Biochemist: The target is a TIGR02647 family protein from Pseudomonadota, possibly just one domain of it.

Target sequence: MSLTTEEVDDINLLAQFNLGNTLEGLKVHQREASPNIIAAAERLHQRGLITMDDGGYLTSLGLEAAEQAQRLLTILRA

Our starting binder is an 84-residue minibinder: SNEAREKMIELIRRLMEIAEKEGSDPIVKEYIERMMELARKSPRELRKAFQELITEMAENGISISKELKEILVELEKEIRRALQ

The predicted pose of the binder on its target:
Amino acid sequence: MSLTTEEVDDINLLAQFNLGNTLEGLKVHQREASPNIIAAAERLHQRGLITMDDGGYLTSLGLEAAEQAQRLLTILRA
Amino acid sequence: SNEAREKMIELIRRLMEIAEKEGSDPIVKEYIERMMELARKSPRELRKAFQELITEMAENGISISKELKEILVELEKEIRRALQ
Repeated sequence: MSLTTEEVDDINLLAQFNLGNTLEGLKVHQREASPNIIAAAERLHQRGLITMDDGGYLTSLGLEAAEQAQRLLTILRA
Repeated sequence: SNEAREKMIELIRRLMEIAEKEGSDPIVKEYIERMMELARKSPRELRKAFQELITEMAENGISISKELKEILVELEKEIRRALQ
């Protein structure tokens, strides 16, 4: 079983949130962002992981997901 | 951990004081009160309430003062420390 391109894009976007300061949030600038990043934000929003379809803030579920992704990447990059 | 819990409680107490002085939105005050209760019980549940406050503020268009925001940032750091 391998990750889909969409799953990779979703994980990459989650990993861009600042987990040390979640009040910073994140904004995907739809005029300038790649279609893949725009679609990832829409999917994260539809899944209830972020507050807006172009970013905003991590929800509690979104924070959990982002932390798991960061933890995994830390282990893989050790 | 006792040191981290005392720091979290101190920060939440300051949030309560400032929110009352500034007449903050009832949603903000309600979450600050809930976070005080949770700080004594569970840092994990406190973090959930913290994140729920952030999402509620965003979804309802609630703004907060720079002073409240700065203390929330420090509180988040202490919560993460308590959970490590």

Where does it sit?

Structural biologist: Its third and fourth helices face a site formed by the target's helical residues Thr22, Leu23, Ser60, Leu63, Glu67 and Arg71, and loop residues Leu19, Gly20, Asn21, Thr51, Tyr57, Leu58 and Thr59. All the structures and binding effects here are computed, not measured.

Biochemist: Would swapping the starting binder for the R47A variant improve our hit?

Structural biologist: No, it's predicted to be a lateral change. The binder's Arg47, on helix 3, lies against the target's Leu63 and forms a salt bridge with Glu67. Alanine gives up both, so they seem dispensable here. The starting design remains the parent sequence, the best so far, on which each step builds.

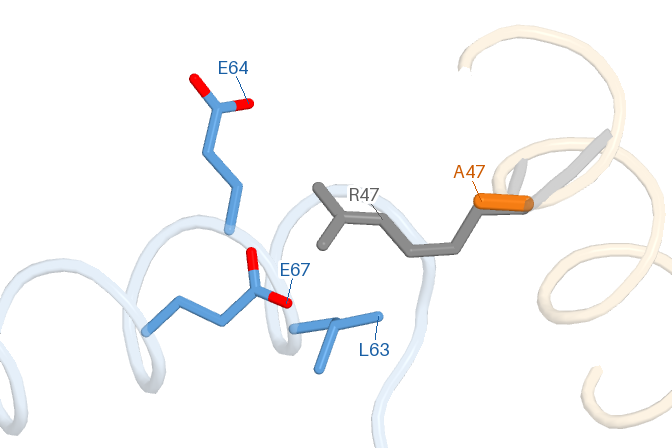
R47A beside target Leu63, Glu64 and Glu67, with the old side chain gray, the new one orange and target residues blue. Dashes in these pictures mark polar contacts in a single prediction; the text follows the consensus of the predictions, so the two can differ.

Biochemist: Is binding better after K69R, or not?

Structural biologist: Not better; unchanged in the model. Lys69, on helix 4, only grazes the target's Leu23. Arginine rests against that leucine and hydrogen-bonds to its backbone, while the binder's Ile54 gains contact with target Thr22. The extra contacts bring no evident benefit, and lysine stays.

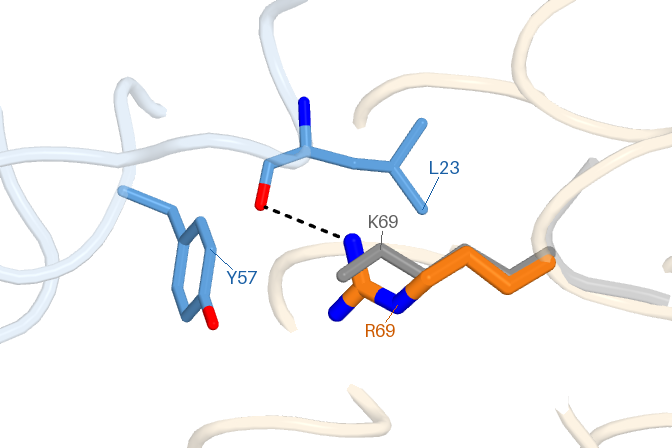
K69R with target Leu23 and Tyr57.

Biochemist: Is binding enhanced by R47K/A58M/E76F?

Structural biologist: No, it's predicted to be greatly diminished, and the binder can't be placed reliably. In the parent sequence, Ala58 on helix 3 sits against the target's Tyr57, and Glu76 on helix 4 hydrogen-bonds to both the side chain and backbone of target Thr22. Phenylalanine can't make those bonds, methionine may crowd the tyrosine, and lysine shortens the reach toward Glu67, but I can't single out a cause.

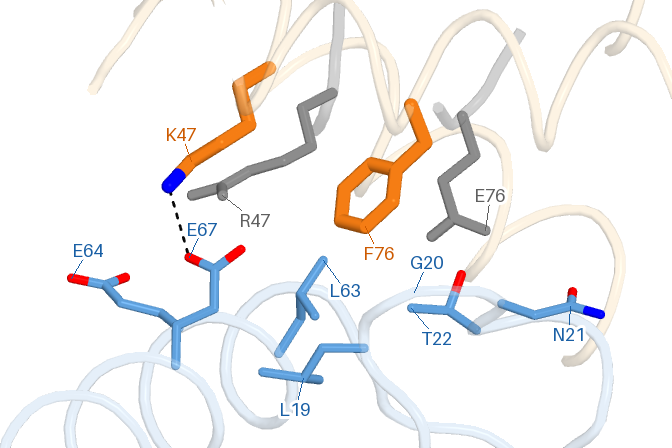
E76F and R47K near target Leu19 to Thr22, Leu63 and Glu67.

Biochemist: Would moving to Q51L improve our hit?

Structural biologist: No, the prediction is a major setback, with no dependable binding arrangement. Gln51, on helix 3, nestles among the target's Thr22, Ser60 and Leu63, hydrogen-bonding to Thr22 and the backbone of Leu58. Leucine has no amide, so it probably leaves those polar groups without a partner.

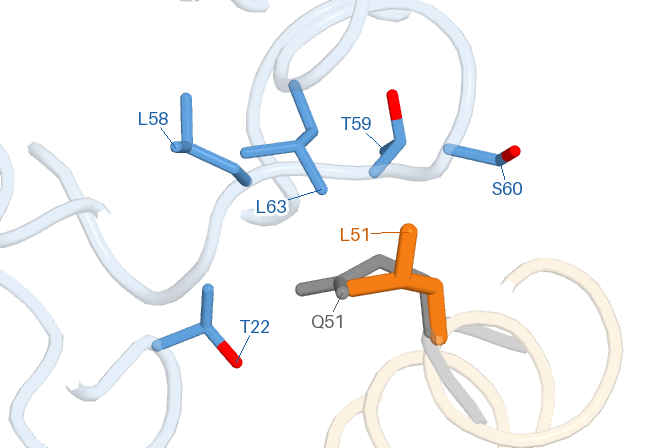
Q51L among target Thr22, Leu58, Thr59, Ser60 and Leu63.

Biochemist: Is binding better after Q51D, or not?

Structural biologist: Not. It's predicted to be far worse, and the placement is again uncertain. Aspartate is shorter than glutamine, charged, and unable to donate a hydrogen bond to a backbone carbonyl. Polarity alone apparently isn't enough between the target's Thr22 and Leu58.

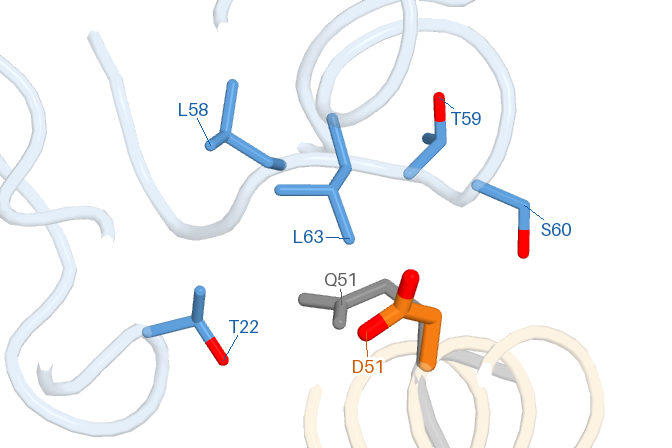
Q51D laid onto the earlier design's pose, with target Thr22, Leu58, Ser60 and Leu63.

Biochemist: Does R47W enhance binding?

Structural biologist: No, modelled binding is sharply diminished, and no convincing complex emerges. Alanine tolerates losing arginine's contacts with the target's Leu63 and Glu67, so the likelier trouble is accommodating a broad, rigid ring there.

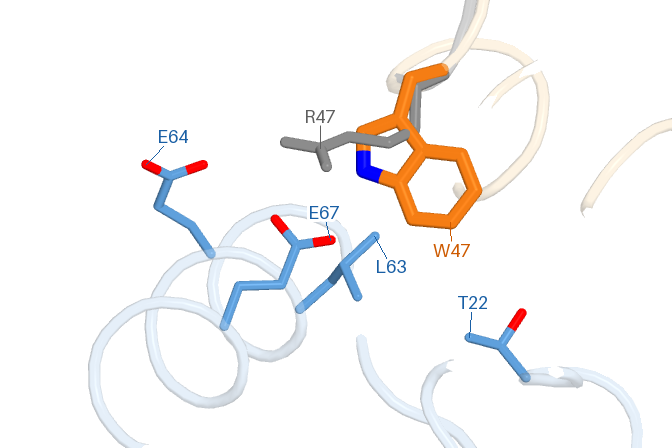
R47W laid onto the earlier design's pose, with target Thr22, Leu63, Glu64 and Glu67.

Biochemist: Would trading the parent sequence for R47L/K48R/K77R be an improvement?

Structural biologist: No, a large predicted setback. Leu47 holds neither of arginine's contacts. Its neighbor Lys48 has a backbone hydrogen bond to the target's Ser60, whereas Arg48 merely brushes Glu64. On helix 4, position 77 loses its faint touch on target Gly20. The binder's Ile54 gains Thr22, but Gln51 slips off Ser60 and Val73 off Asn21. That suggests a shifted interface, though I can't assign it to one edit.

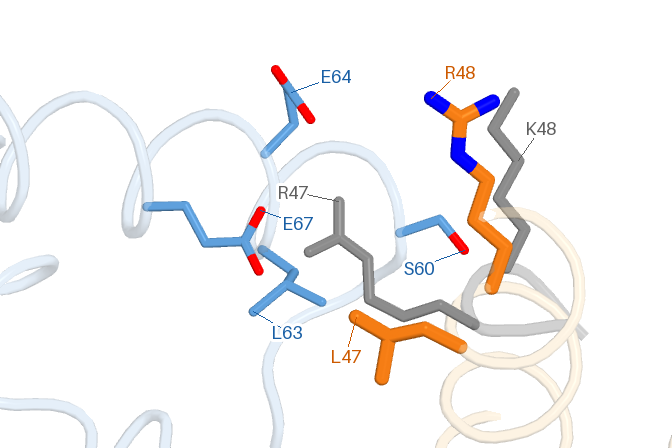
R47L and K48R with target Ser60, Leu63, Glu64 and Glu67.

Biochemist: Is binding better after R80H, or not?

Structural biologist: Not. It's worse in the model. Arg80, on helix 4, leans on the target's Leu19, hydrogen-bonds to its backbone and pairs with Glu67. Histidine keeps only the hydrogen bond, perhaps too little to replace what the longer side chain provides.

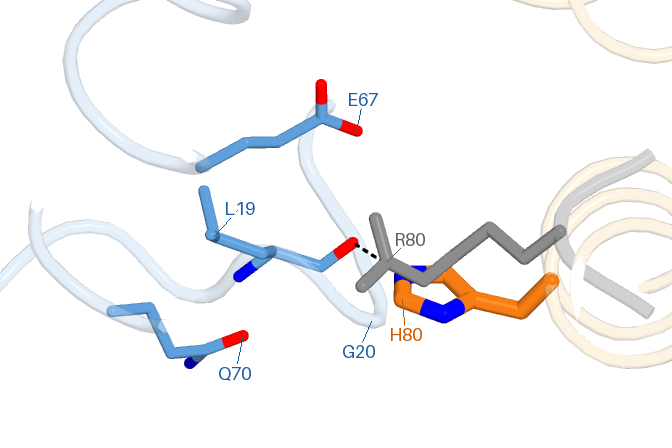
R80H with target Leu19, Gly20, Glu67 and Gln70.

Biochemist: Is binding enhanced by K48R alone?

Structural biologist: No, it's predicted to be essentially unaltered. The hydrogen bond to the target's Ser60 survives, as one might expect of a backbone interaction, though the binder's Val73 loses touch with Asn21. So K48R by itself doesn't account for the setback with R47L/K48R/K77R. We keep the parent sequence.

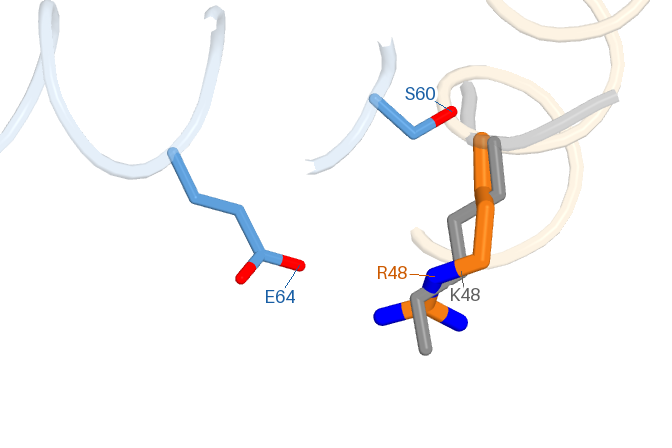
K48R with target Ser60 and Glu64.

Biochemist: Would switching to R47E/E52A/M57F improve our hit?

Structural biologist: No, it's a severe computed setback, with no trustworthy docking. All three are on helix 3. In the parent sequence, Glu52 just skims the target's Ser60 and Met57 has no lasting target contact. Putting glutamate at 47, facing the target's Glu67, could turn attraction into repulsion, but the other edits may contribute.

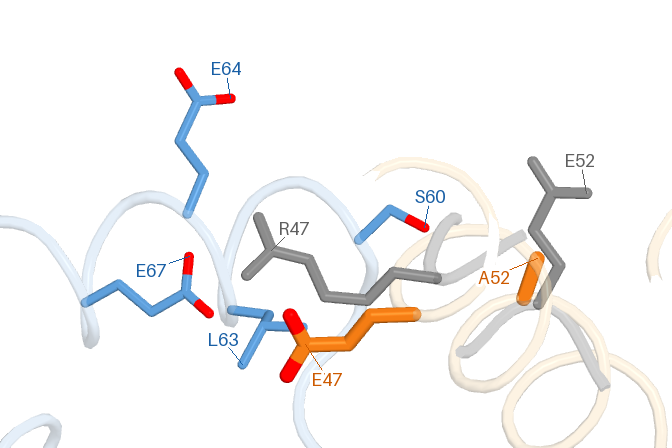
R47E and E52A with target Ser60, Leu63, Glu64 and Glu67.

Biochemist: Is binding better after R80T, or not?

Structural biologist: Not. The prediction is worse. Threonine loses arginine's hold on the target's Leu19 and Glu67 and makes no persistent contact of its own. It's probably too short, and its branching near the backbone is also less suited to a helix.

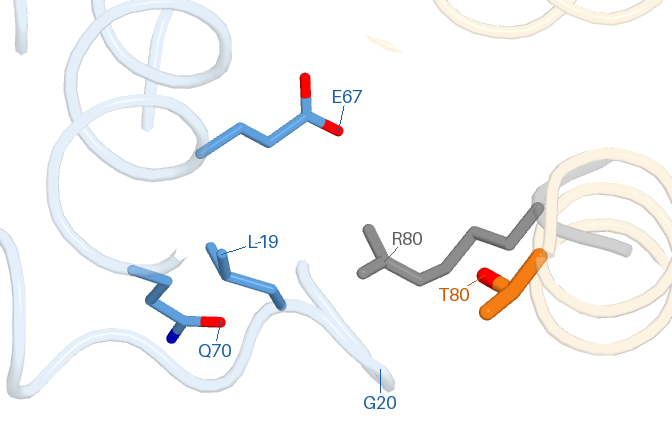
R80T with target Leu19, Gly20, Glu67 and Gln70.

Biochemist: Does the V73L variant enhance binding?

Structural biologist: No, it's diminished in the model. Val73, on helix 4, meets the target's Asn21. Leucine keeps that contact and adds Leu23, so the contacts don't explain the decline. Touching more of the target doesn't guarantee a better fit.

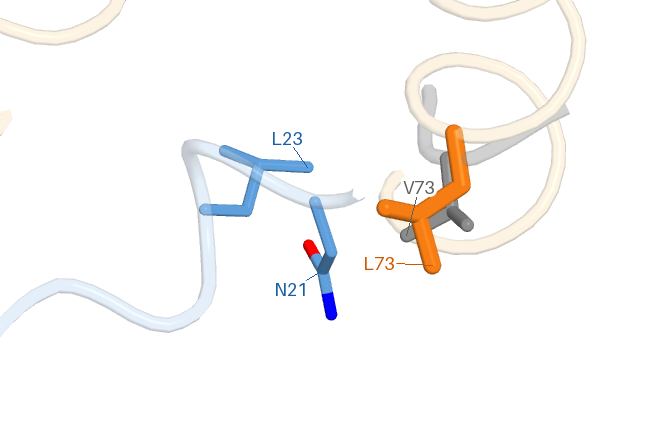
V73L with target Asn21 and Leu23.

Biochemist: Would replacing the parent sequence with E52D improve our hit?

Structural biologist: Yes, a predicted improvement. Glu52 hardly reaches into contact with the target's Ser60, while aspartate hydrogen-bonds to it. The charge is the same, so I infer that the shorter, less flexible side chain positions its carboxylate better. This variant becomes the parent sequence.

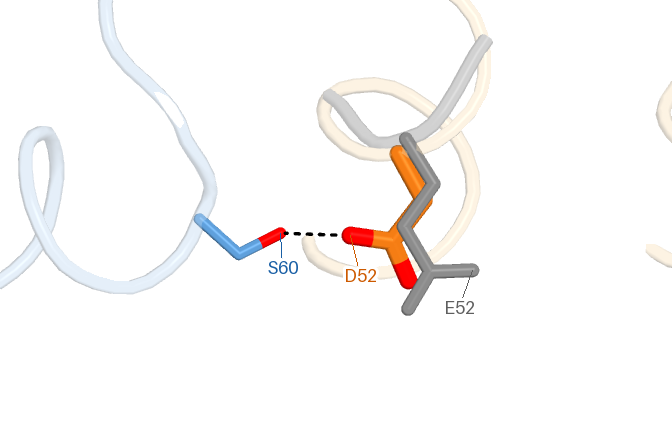
E52D with target Ser60.

Biochemist: Is binding better after K69M, or not?

Structural biologist: Not. It's far worse in the prediction, and the binding mode becomes uncertain. Lysine's slight contact with the target's Leu23 doesn't explain so large a drop. Since arginine is tolerated, a positive charge or polar tip may matter here, even beside a leucine.

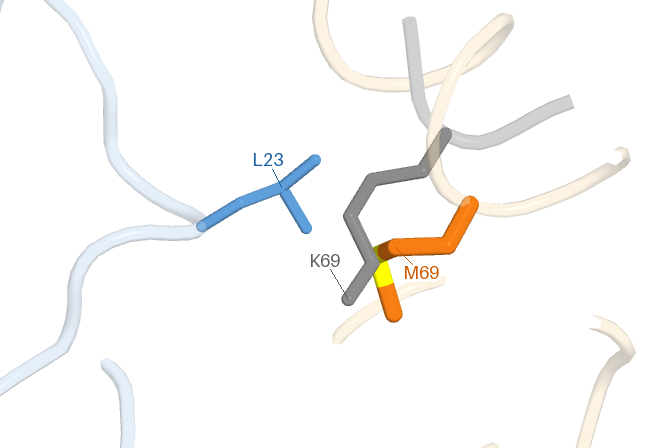
K69M with target Leu23.

Biochemist: Is binding enhanced by R80L?

Structural biologist: Yes, predicted binding is enhanced. In this parent sequence, Arg80 still lies against the target's Leu19 and bonds to its backbone, but lacks the Glu67 salt bridge. Leucine settles against Gly20 instead, and the binder's Val73 gains contact with Leu23. A nonpolar, helix-friendly side chain may cover that glycine better than histidine or threonine can, although those variants lack Asp52. Leu80 joins Asp52 in the parent sequence.

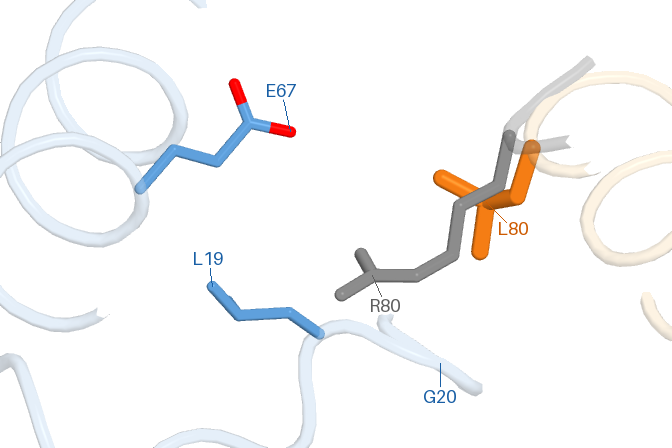
R80L with target Leu19, Gly20 and Glu67.

Biochemist: Would swapping in K48R/F50L/T55A improve our hit?

Structural biologist: Yes, the model shows an improvement, and all three helix 3 edits carry forward. Position 48 trades its backbone bond to the target's Ser60 for a light touch. Phe50 only skirts target Thr22 and Leu23, and Leu50 makes no sustained contact. Thr55 meets target Thr51, whereas Ala55 meets Thr59.

Elsewhere on the binder, Arg44 gains a salt bridge to Glu67, Arg47 bonds to the Leu19 backbone, and Glu59 reaches Thr51, while Gln51 lets go of Thr59. Smaller side chains may let the helix reseat, but no single edit can take the credit.

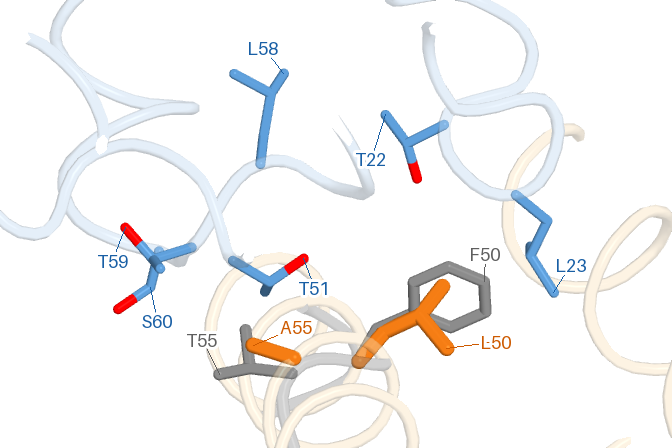
T55A and F50L near target Thr22, Leu23, Thr51, Thr59 and Ser60.

Biochemist: Is binding better after R48Y/Q51L/A55L, or not?

Structural biologist: Not. It's predicted to be far worse. Tyr48 lies against the target's Ser60 and Leu63, Leu55 keeps the Thr59 contact, and the binder's Ile54 gains Thr22. But Leu51, while still touching Ser60 and Leu63, loses the hydrogen bonds to Thr22 and Leu58. The Arg44 salt bridge goes too, as do the contacts of Ala58 and Glu59 with target Thr51. Q51L is a likely contributor, given its effect alone, though the other edits may add to it.

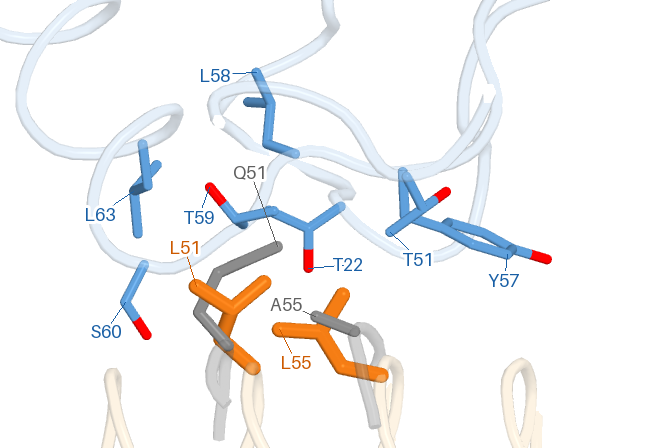
Q51L and A55L near target Thr22, Thr51, Leu58, Thr59, Ser60 and Leu63.

Biochemist: Which design is best overall?

Structural biologist: The one carrying K48R/F50L/E52D/T55A/R80L. It's predicted to bind far better than the start, with a confidently modelled interface.

Final sequence: SNEAREKMIELIRRLMEIAEKEGSDPIVKEYIERMMELARKSPRELRRALQDLIAEMAENGISISKELKEILVELEKEILRALQ

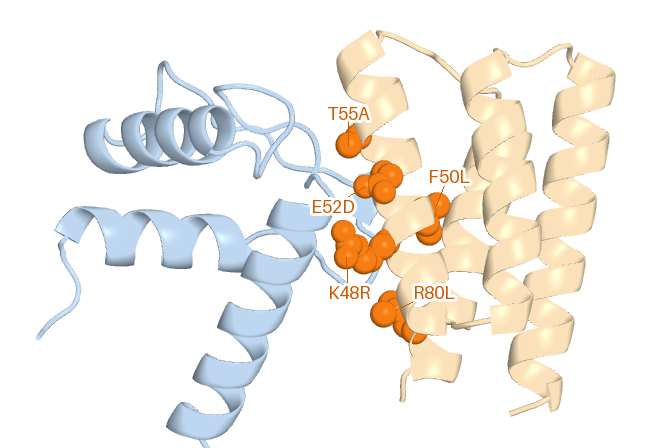
The whole final complex, with the target pale blue, the binder pale orange and side chains that differ from the start as orange spheres.

Biochemist: So what does this target want from a binder?

Structural biologist: The predictions favor a polar center with compact nonpolar contacts around it. The binder's Gln51 has the clearest case, its amide linking the target's Thr22 and Leu58 backbone. Aspartate at 52 suits Ser60, and leucine at 80 suits Gly20. Glu76 also bonds to Thr22, though its contribution is never isolated.

Around those, the binder's Ile54 and Ala58 meet the target's Tyr57, Ala55 meets Thr59, and Ile54, Lys69, Leu72 and Val73 surround Leu23. Arg44 and Arg47 pair with target Glu67, although Arg44 also sits near the like-charged Arg71, and Arg47 is dispensable in the starting design.

The predictions argue against leucine or aspartate at binder position 51, tryptophan at 47, methionine in place of a basic residue at 69, leucine at 73, and histidine or threonine at 80. They favor preserving the central hydrogen bonds and matching each side chain to its space over simply adding bulk or contacts.